Target, a GNAT family N-acetyltransferase from Catenulispora (possibly one domain of it): MGTNEPPRLRGVLKEDLSAIADLEATAFGTNGLTRNALDVIFDPSGAFWLLAEDEEGVWGHSVNARGEDPHVGWILGMAVHPERQGRGWGRILLQASIDRLQDSDINVIRLLVKRTNKLAYRLYESFGFVDSGERADHFGPGEDRLVMSLLLSTEKPPKGQSSPPFPQVPVDPQDTGRTLNGVAAGPQIPRDDAQKWYS
Starting binder, a 76-residue minibinder: LSYKERVKAIQRKEMRVQAIKVLEYRGEIKQKDDIAHFDELMDQLPIALNSTEEDSVDKAKKHLYNATLTIAPALF

The predicted pose of the binder on its target:
């Protein structure tokens, strides 16, 4: 019998990177983020990263960063362990990532999603992300991505709340362990369109 | 050296080490505009690191941060 308790969310420490690498290897095999890759991107952006755990271990994480425009935040990616998918962890991590970025003077959150990933697109729409552009060939020829943006409210969350509550029994998307697989672009500024969104 | 100058020296050393690590991932960038942006940032980094201007360490940090963000999406 697996755990019935909701996951705990917390910030990522450098000591967690080995467990996150293990999760990545379990979820994606050789396509998962290596410990070395995690070390490289953790130094500048690790303060925004989240992990999800229960008594059995680390079962989810998200990589978040402040963009080159300091008022823009990015959700670069997230992963949920295959044995925990279908239980709402992806939605929990996405909401927590939004909340984490919102707490730090960020006005817009962005992500990239592959046009053909309709499940992820609908998930992001359900959180209020809107299609705001395109990046051609982001992962190579024929690998276009949509830029989706969430405009953050100027009103702060109610006083006394520091993280979102866990959903009771959420409807989970049918995505793999990388629920935001289409979110691959970090804070890259599209040369032609970035001025409209960062100025 | 003053305390402030000793801190800056340590920061410059750490940034040079990190820059070497970040450079190892340049080959993962697929988009031409991202490659050009990465190369511009990495060209500006040693200029800032070798400068004696008051804000040179902050400029170097910014260039290195943005270069790291340029390679990060390619890893996903």
């Amino acid at each position: 019998m697996g755990t019935n308790e909701p996951p705990r969310l917390r910030g990522v420490l450098k000591e967690d990177l080995s467990a996150i690498a293990d999760l990545e290897a379990t979820a994606f095999g050789t396509n998962g983020l290596t410990r070395n890759a995690l070390d490289v991107i953790f130094d500048p952006s690790g303060a925004f990263w989240l992990l999800a755990e229960d008594e059995e271990g680390v079962w989810g994480h998200s990589v978040n960063a402040r963009g080159e425009d300091p008022h823009v935040g990015w959700i670069l990616g997230m992963a949920v362990h295959p044995e925990r998918q279908g239980r709402g962890w992806g939605r929990i991590l996405l909401q927590a990532s939004i909340d984490r970025l919102q707490d730090s003077d960020i006005n817009v959150i962005r992500l990239l999603v592959k046009r053909t990933n309709k499940l992820a697109y609908r998930l992001y729409e359900s959180f209020g992300f809107v299609d705001s552009g395109e990046r051609a060939d982001h992962f190579g020829p024929g690998e276009d991505r949509l830029v989706m943006s969430l405009l953050l409210s100027t009103e702060k969350p109610p006083k006394g709340q520091s993280s979102p509550p866990f959903p009771q029994v959420p409807v989970d998307p049918q995505d793999t362990g990388r629920t935001l697989n289409g979110v691959a672009a970090g804070p890259q500024i599209p040369r032609d369109d970035a001025q409209k969104w960062y100025s | 050296l003053s305390y402030k100058e000793r801190v800056k020296a340590i920061q410059r050393k750490e940034m040079r080490v990190q820059a070497i690590k970040v450079l190892e991932y340049r080959g993962e960038i697929k988009q031409k505009d991202d490659i050009a942006h990465f190369d511009e940032l990495m060209d500006q980094l040693p200029i800032a690191l070798n400068s004696t201007e008051e804000d040179s360490v902050d400029k170097a940090k910014k260039h290195l941060y943005n270069a790291t963000l340029t390679i990060a999406p390619a890893l996903f």

Nothing here has been measured in a lab: the structures are computed, and each effect is called from how well a structure prediction model rates the interface.

In the starting model, the binder sits against a target helix (Ala37, Val40, Ile41), nearby strand residues (Val63, Arg66, Leu76, Gly77) and loops carrying Leu33, Pro44, Gly67, Glu68, His138 and Phe139. Binder helix 1 brings Gln18 and Tyr25, which hydrogen-bond to the target helix's backbone. Helix 2 offers His37, and helix 3 offers Tyr65, Asn66, Thr68 and Leu69. Phe76, at the binder's C-terminus, fills a mostly nonpolar pocket. Each candidate below changes the parent sequence, meaning the best design so far.

Candidate 1: positions 37 and 76

The substitutions are His37Phe + Phe76Arg. In the parent sequence, His37 on helix 2 hydrogen-bonds to target Glu68, while Phe76 sits among target Leu33, Ile41, Val63, Leu76 and Gly77. His37Phe + Phe76Arg is expected to weaken binding, and by a large margin, so the parent stays. The model no longer settles on a docked arrangement it trusts, so there are no new contacts to read. Probably Phe37 cannot replace the hydrogen bond, and Arg76 brings charge to a nonpolar pocket.

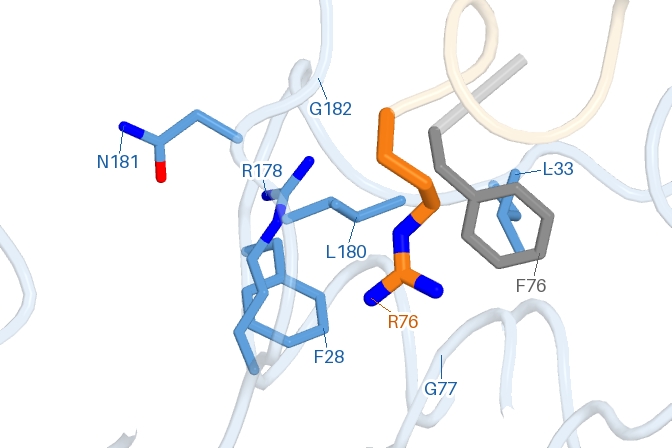
Close-up of Phe76Arg near target Leu33, Gly77 and Arg178, with the old side chain gray, the new one orange and the target's residues blue. Throughout, dashed lines are the polar contacts of just the one model drawn; the text follows the consensus of the predictions, so the two can differ.

Candidate 2: positions 33 and 69

The binder is changed by Asp33Glu + Leu69Ala. Asp33, on helix 2, has no lasting contact with the target; Leu69, on helix 3, rests against target Gly67. What follows for binding is a large predicted impairment, and the parent is kept. Again the docked pose is not reliable. Ala69 is smaller and would likely cover Gly67 less well, though the pair was only tested together.

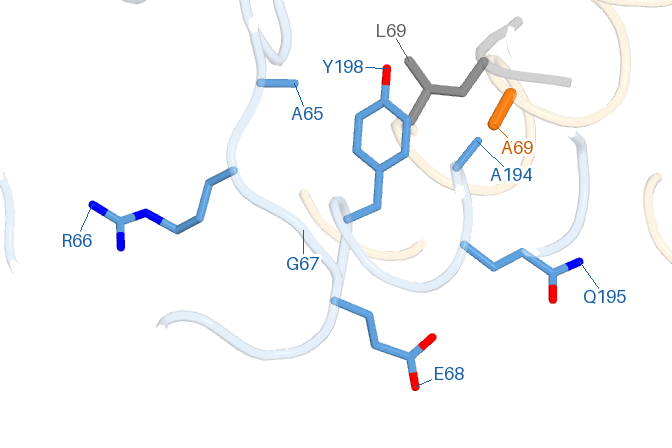
Close-up of Leu69Ala beside target Arg66, Gly67 and Glu68.

Candidate 3: positions 37, 65 and 75

Here the substitutions are His37Asn + Tyr65Gln + Leu75Gly. His37 bonds to Glu68. Tyr65, on helix 3, lies against target Pro44 and Arg66 and hydrogen-bonds to the backbone of Arg66. Leu75 only grazes Leu33, Ala37 and Ile41. The triple variant's predicted grip on the target is far looser than before, so the parent remains. No trustworthy pose emerges. A plausible cause is the loss of Tyr65's aromatic ring, but three changes at once leave the blame unassigned.

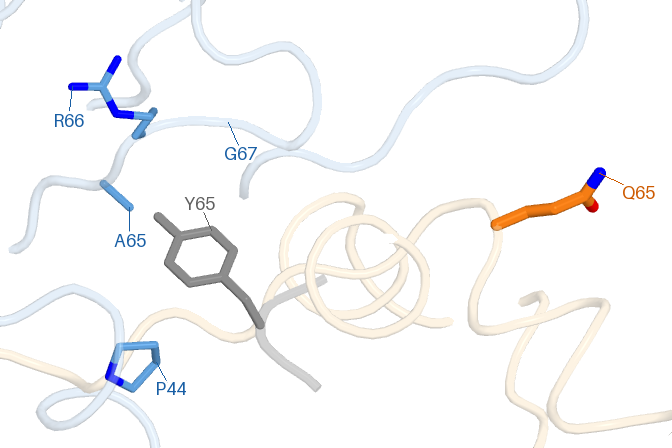
Close-up of Tyr65Gln, laid onto the earlier design's pose, with target Pro44, Arg66 and Gly67.

Candidate 4: positions 34 and 76

Asp34Gln + Phe76Leu touches helix 2 and the C-terminal loop. Asp34 makes only slight contact with target His138; Phe76 fills the pocket described above. Scoring the pair suggests much poorer binding to the target, and the parent is unchanged. The model cannot place this variant with confidence. Leu76 is still nonpolar but smaller and not aromatic, which may leave the pocket underfilled.

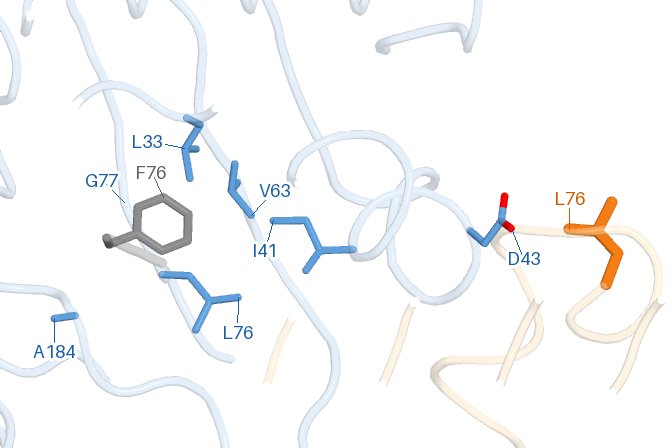
Close-up of Phe76Leu, laid onto the earlier design's pose, with target Leu33, Ile41, Val63 and Leu76.

Candidate 5: positions 37 and 76

This one carries His37Gln + Phe76Val, replacing the Glu68 hydrogen-bonding residue and the pocket-filling aromatic together. The complex formed by the target and this binder is likely much looser than with the parent sequence, which stays in place. With no dependable pose, contacts can't be compared. Val76 is smaller still than Leu, so poor filling is again a reasonable guess, with Gln37's share unknown.

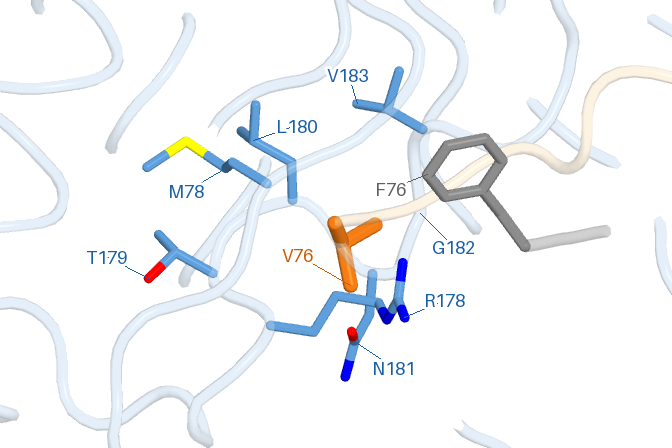
Close-up of Phe76Val, laid onto the earlier design's pose, with target Arg178, Leu180 and Val183.

Candidate 6: positions 28 and 73

The substitutions are Glu28Asn + Pro73Arg. Glu28, on helix 1, has no lasting target contact, and Pro73, on helix 3, just brushes target Phe139. It seems that this variant binds the target far more strongly than the parent sequence, going by the prediction, so both changes are carried forward. Asn28 still contacts nothing steadily. Arg73 lies against target Leu76, and its backbone hydrogen-bonds to His138. The whole pose shifts, bringing Gln31 to Arg135 and Leu75 to Leu33. Arg73's longer side chain may help, but the pair is not separated.

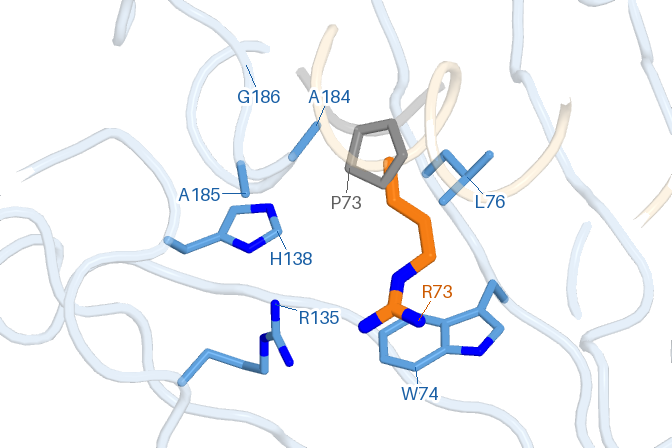
Close-up of Pro73Arg with target Trp74, Leu76, Arg135 and His138.

Candidate 7: positions 18 and 46

Next comes Gln18Arg + Pro46Leu. Gln18 hydrogen-bonds to the backbone of target Val40; Pro46, on helix 2, has no steady partner. The double substitution is expected to improve binding, plainly, and becomes the new parent sequence. Arg18 keeps the Val40 bond and adds a salt bridge with target Asp43. Leu46 rests on target Lys196 and Trp197, and after another shift in pose Ala19 and Ile20 also reach Trp197. Opposite charges at one site and added nonpolar contact at the other both look favorable, with no way to rank them.

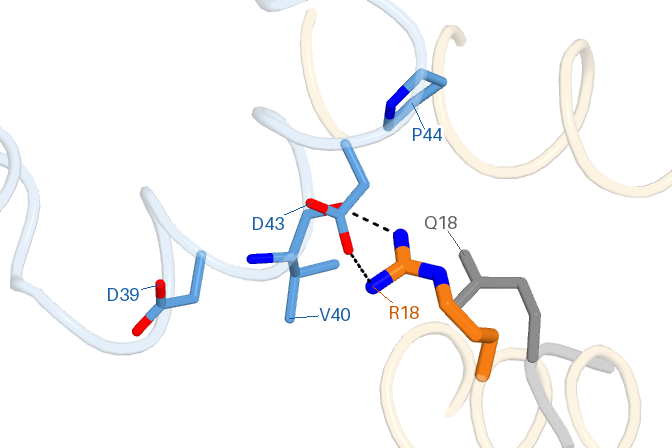
Close-up of Gln18Arg with target Val40, Asp43 and Pro44.

Candidate 8: positions 30, 73 and 76

The binder is changed by Lys30Asn + Arg73Thr + Phe76Ser. Lys30, in a loop, touches target Phe139 and Gly140. Arg73 lies on Trp74 and Leu76, and Phe76's pocket now includes Arg178. What follows for binding is a large predicted impairment, so the parent holds. No credible pose is returned. All three new side chains are smaller, and Ser76 is polar as well, so lost contact is the likely theme.

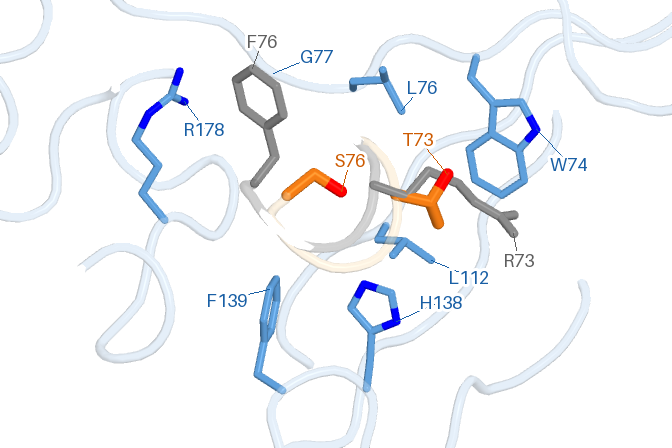
Close-up of Phe76Ser and Arg73Thr, laid onto the earlier design's pose, with target Trp74, Leu76 and His138.

Candidate 9: positions 65 and 75

Tyr65Trp + Leu75Phe enlarges two helix 3 side chains. Tyr65 contacts Pro44 and Arg66 and bonds to Arg66's backbone; Leu75 rests on Leu33. The variant's predicted grip on the target is much looser than before, and the parent stays. Trp65 still meets Pro44 and Arg66 but without the hydrogen bond. Phe75 gains Ala37, Ile41 and Gly182, while Lys30, Gln31 and Arg73 each lose a contact. The larger side chains may disturb the fit nearby.

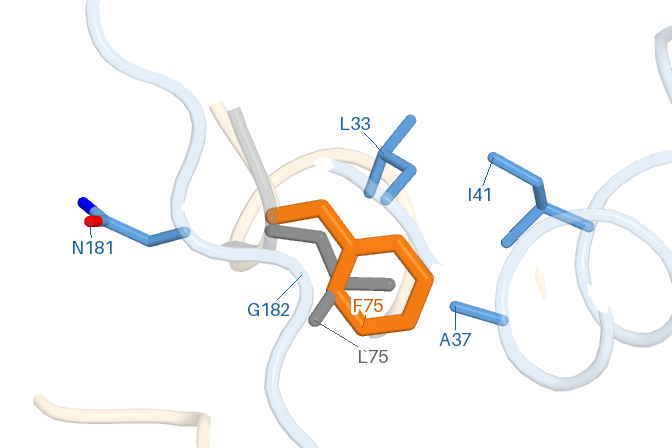
Close-up of Leu75Phe with target Leu33, Ala37, Ile41 and Gly182.

Candidate 10: positions 28 and 75

The substitutions are Asn28Leu + Leu75Ala. Asn28 lightly meets target Asn181, Ala184 and Ala185, and Leu75 rests on Leu33. Scoring them suggests much poorer binding to the target, leaving the parent as it was. Leu28 finds Val183, and Ala75's backbone bonds to Thr179, but the Leu33 contact goes, as do several made by Lys30 and Gln31. Ala75 is probably too small to reach Leu33.

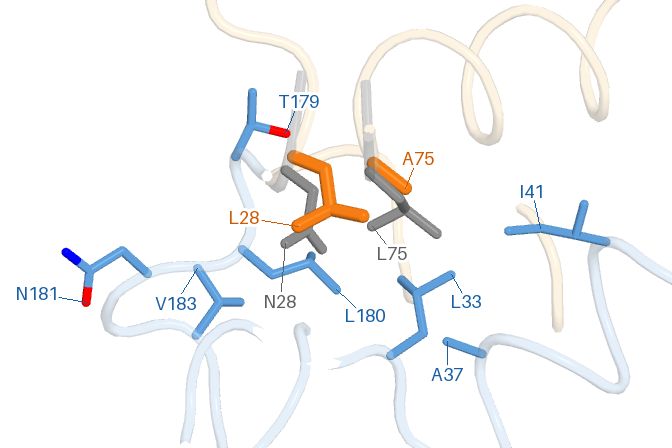
Close-up of Leu75Ala and Asn28Leu with target Leu33, Thr179 and Val183.

Candidate 11: positions 20, 41 and 45

This candidate combines Ile20Val + Leu41Val + Leu45Tyr. Ile20 covers target Trp197 and Tyr198, Leu41 lightly meets Glu68, and Leu45 rests on Trp197. The complex formed with this binder is likely much looser than with the parent sequence, which is retained. The model gives no pose worth reading, and the contacts don't show which substitution matters.

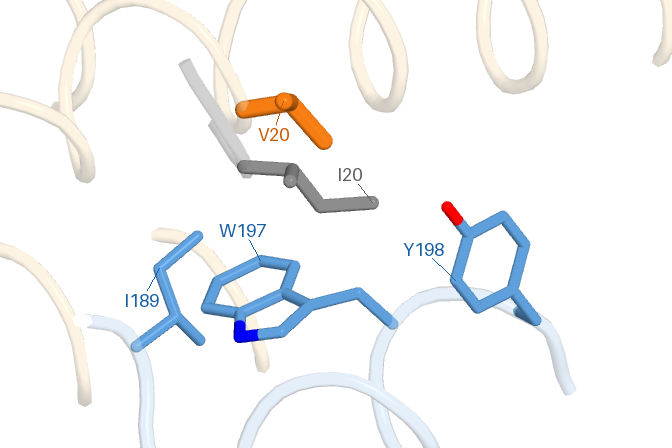
Close-up of Ile20Val, laid onto the earlier design's pose, with target Ile189, Trp197 and Tyr198.

Candidate 12: positions 24 and 49

Now Glu24Phe + Leu49Arg. Glu24, on helix 1, touches target Pro187 and Ile189 and shares a backbone-to-backbone hydrogen bond with Gln188. Leu49, on helix 2, rests on Trp197. It seems that this variant binds the target far less strongly than the parent sequence, by prediction, so the parent carries on. No pose can be trusted here. Arg49 would put a charge where a nonpolar side chain met Trp197, a possible cause.

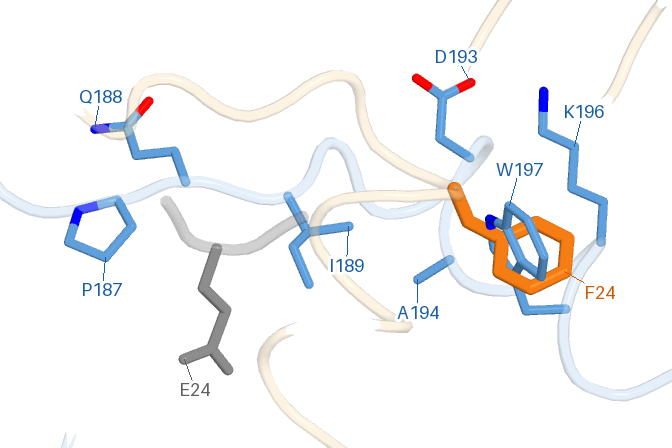
Close-up of Glu24Phe, laid onto the earlier design's pose, with target Pro187, Gln188 and Ile189.

Candidate 13: positions 21 and 76

Lys21Tyr + Phe76Val pairs a residue grazing Val40 with the pocket aromatic. The double substitution is expected to weaken binding greatly, and the parent is kept. Tyr21 still only grazes Val40. Val76 keeps Leu33 and Leu76 but loses Ile41, Val63, Gly77 and Arg178, as its smaller size would suggest. Asp34's salt bridge with Arg135 also disappears.

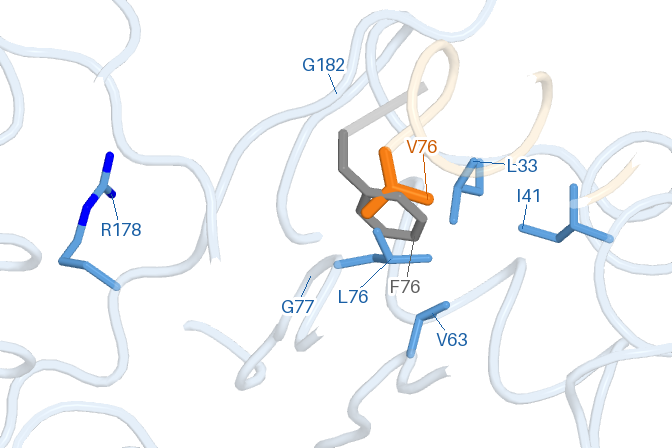
Close-up of Phe76Val with target Leu33, Ile41, Val63 and Leu76.

Candidate 14: positions 16, 20 and 76

The binder is changed by Arg16Lys + Ile20Leu + Phe76Arg. Arg16 lies on Trp197, Ile20 on Trp197 and Tyr198, and Phe76 in its pocket. What follows for binding is a large predicted impairment, so the parent stands. Lys16 and Leu20 hold no lasting contact, Arg76 keeps only Leu76, and Gln31 loses its contacts with residues 136 to 138. A charged side chain suits the nonpolar pocket poorly, though that may be only part of the story.

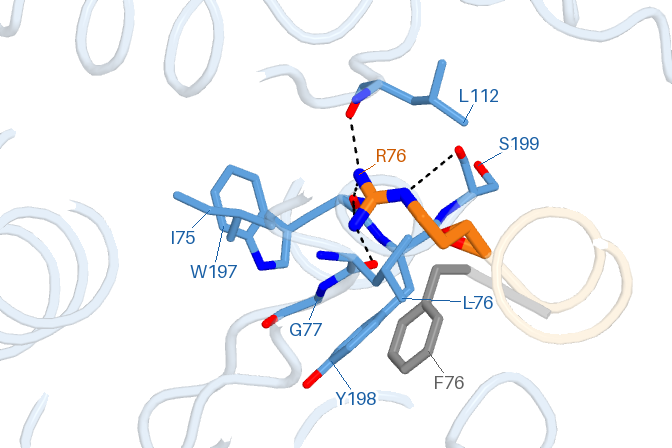
Close-up of Phe76Arg with target Leu76, Gly77 and Trp197.

Candidate 15: positions 31, 69 and 74

Here we have Gln31Ala + Leu69Asn + Ala74Leu. Gln31, in a loop, touches Arg135, Asp137 and His138 and hydrogen-bonds to Ala136's backbone. Leu69 rests on Gly67, and Ala74 grazes Phe139. The variant's predicted grip on the target is far looser than before, and the parent is unchanged. The pose is unreliable. Ala31 has no polar side chain to replace Gln31's hydrogen bond, which likely costs something.

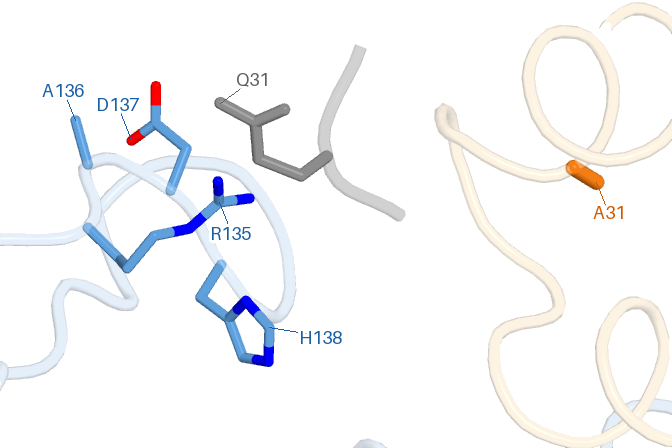
Close-up of Gln31Ala, laid onto the earlier design's pose, with target Arg135, Ala136, Asp137 and His138.

Candidate 16: positions 20, 31 and 73

The substitutions are Ile20Val + Gln31Asn + Arg73Met. Ile20 covers Trp197 and Tyr198, Gln31 works the loop at 135 to 138, and Arg73 lies on Trp74 and Leu76 with its backbone bonded to His138. Scoring the trio suggests plainly better binding to the target, so it becomes the parent sequence. Val20 keeps both contacts. Asn31 hydrogen-bonds to the backbone of Ala136 and Asp137, and Met73 keeps Trp74 and the His138 bond. Asn31's extra hydrogen bond may help, but no single change can claim the gain.

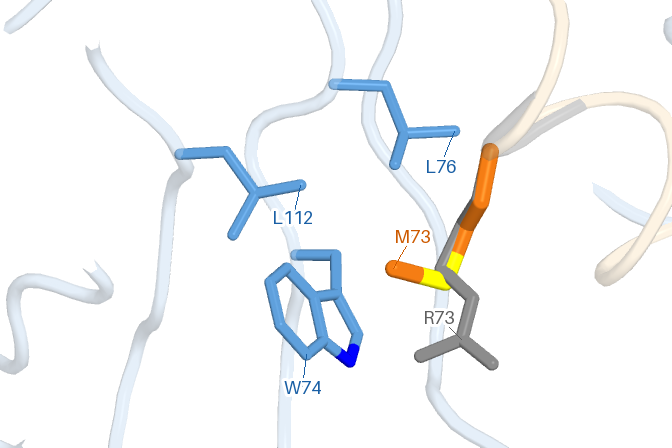
Close-up of Arg73Met with target Trp74, Leu76 and Leu112.

Candidate 17: positions 65 and 76

This candidate carries Tyr65Phe + Phe76Ser. Tyr65 holds Pro44, Arg66 and the latter's backbone; Phe76 fills its pocket and shares a backbone-to-backbone hydrogen bond with Gly177. The complex it forms is likely looser than with the parent sequence, a plain loss, and the parent remains. Phe65 keeps Pro44 and Arg66 but, lacking the hydroxyl, not the hydrogen bond. Ser76, small and polar, keeps only Leu76.

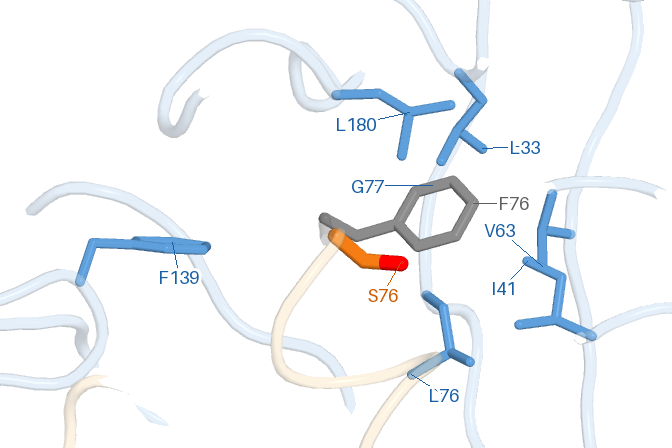
Close-up of Phe76Ser with target Leu33, Ile41, Val63 and Leu76.

Candidate 18: positions 25 and 75

The substitutions are Tyr25Trp + Leu75Met. Tyr25, on helix 1, touches Ala37, Val40 and Ala184 and hydrogen-bonds to Ala37's backbone; Leu75 rests on Leu33. It seems that this variant binds the target about as strongly as the parent sequence, so by prediction nothing is gained and the parent stays. Trp25 loses the hydrogen bond but reaches Asn36, Gly186 and Pro187. Met75 adds Ala37, Ile41 and Val183. Contacts lost elsewhere, including Arg16's bond to Lys196, may offset these gains.

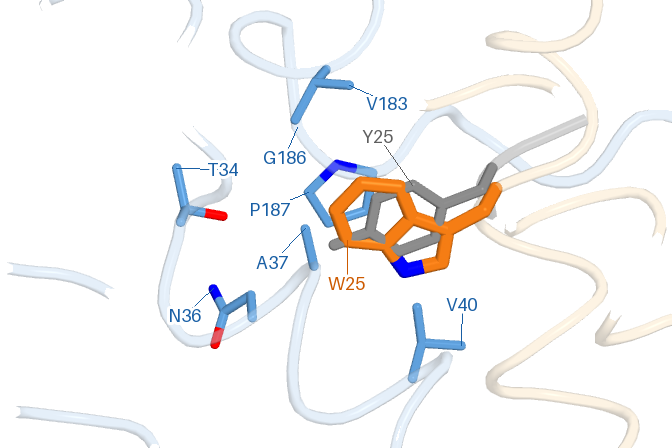
Close-up of Tyr25Trp with target Asn36, Ala37, Val40 and Pro187.

The overall best

The best design is the parent sequence set by candidate 16. It differs from the start by Gln18Arg + Ile20Val + Glu28Asn + Gln31Asn + Pro46Leu + Pro73Met, and its predicted binding is far better than the starting design's.

Best design: LSYKERVKAIQRKEMRVRAVKVLEYRGNIKNKDDIAHFDELMDQLLIALNSTEEDSVDKAKKHLYNATLTIAMALF

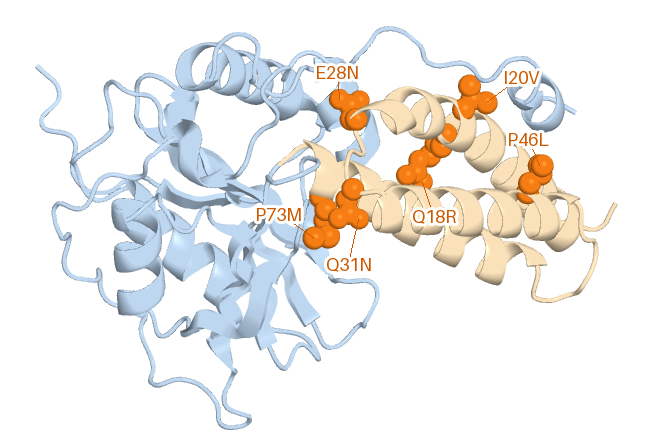
The whole final complex, with the target pale blue, the binder pale orange and the side chains that differ from the start shown as orange spheres.

What this target wants from a binder

The predictions favor a large aromatic at binder position 76, in the pocket formed by target Leu33, Ile41, Val63, Leu76 and Gly77. Arg, Leu, Val and Ser all came with losses there, though always alongside other substitutions. At 65, they favor Tyr, which pairs an aromatic ring with a hydrogen bond to Arg66's backbone; Gln, Trp and Phe all appeared in weaker candidates, again never alone.

Target Trp197 wants a nonpolar surface from binder positions 19, 20, 42, 45, 46 and 49. Leu46 arrived with a gain, while Arg49 arrived with a loss. Val20 appears in both a losing and a winning candidate, so its partners matter. Near target Asp43, a positive charge at 18 looks useful.

For the target loop at 136 to 138, a polar side chain at 31 is favored: Asn came with a gain and Ala with a loss. Position 73 accepts Arg or Met, both longer than the Thr that came with a loss. At 75, a mid-sized nonpolar side chain seems safest: Leu is kept and Met came out level, while Gly, Ala and Phe fell in losing candidates. It also looks wise to keep His37, facing Glu68, and Leu69, facing Gly67, since every candidate that changed them is predicted to do worse.

Above all, avoid charge or small polar groups in the position 76 pocket, and test substitutions singly where you can, because most of these lessons come from changes made together.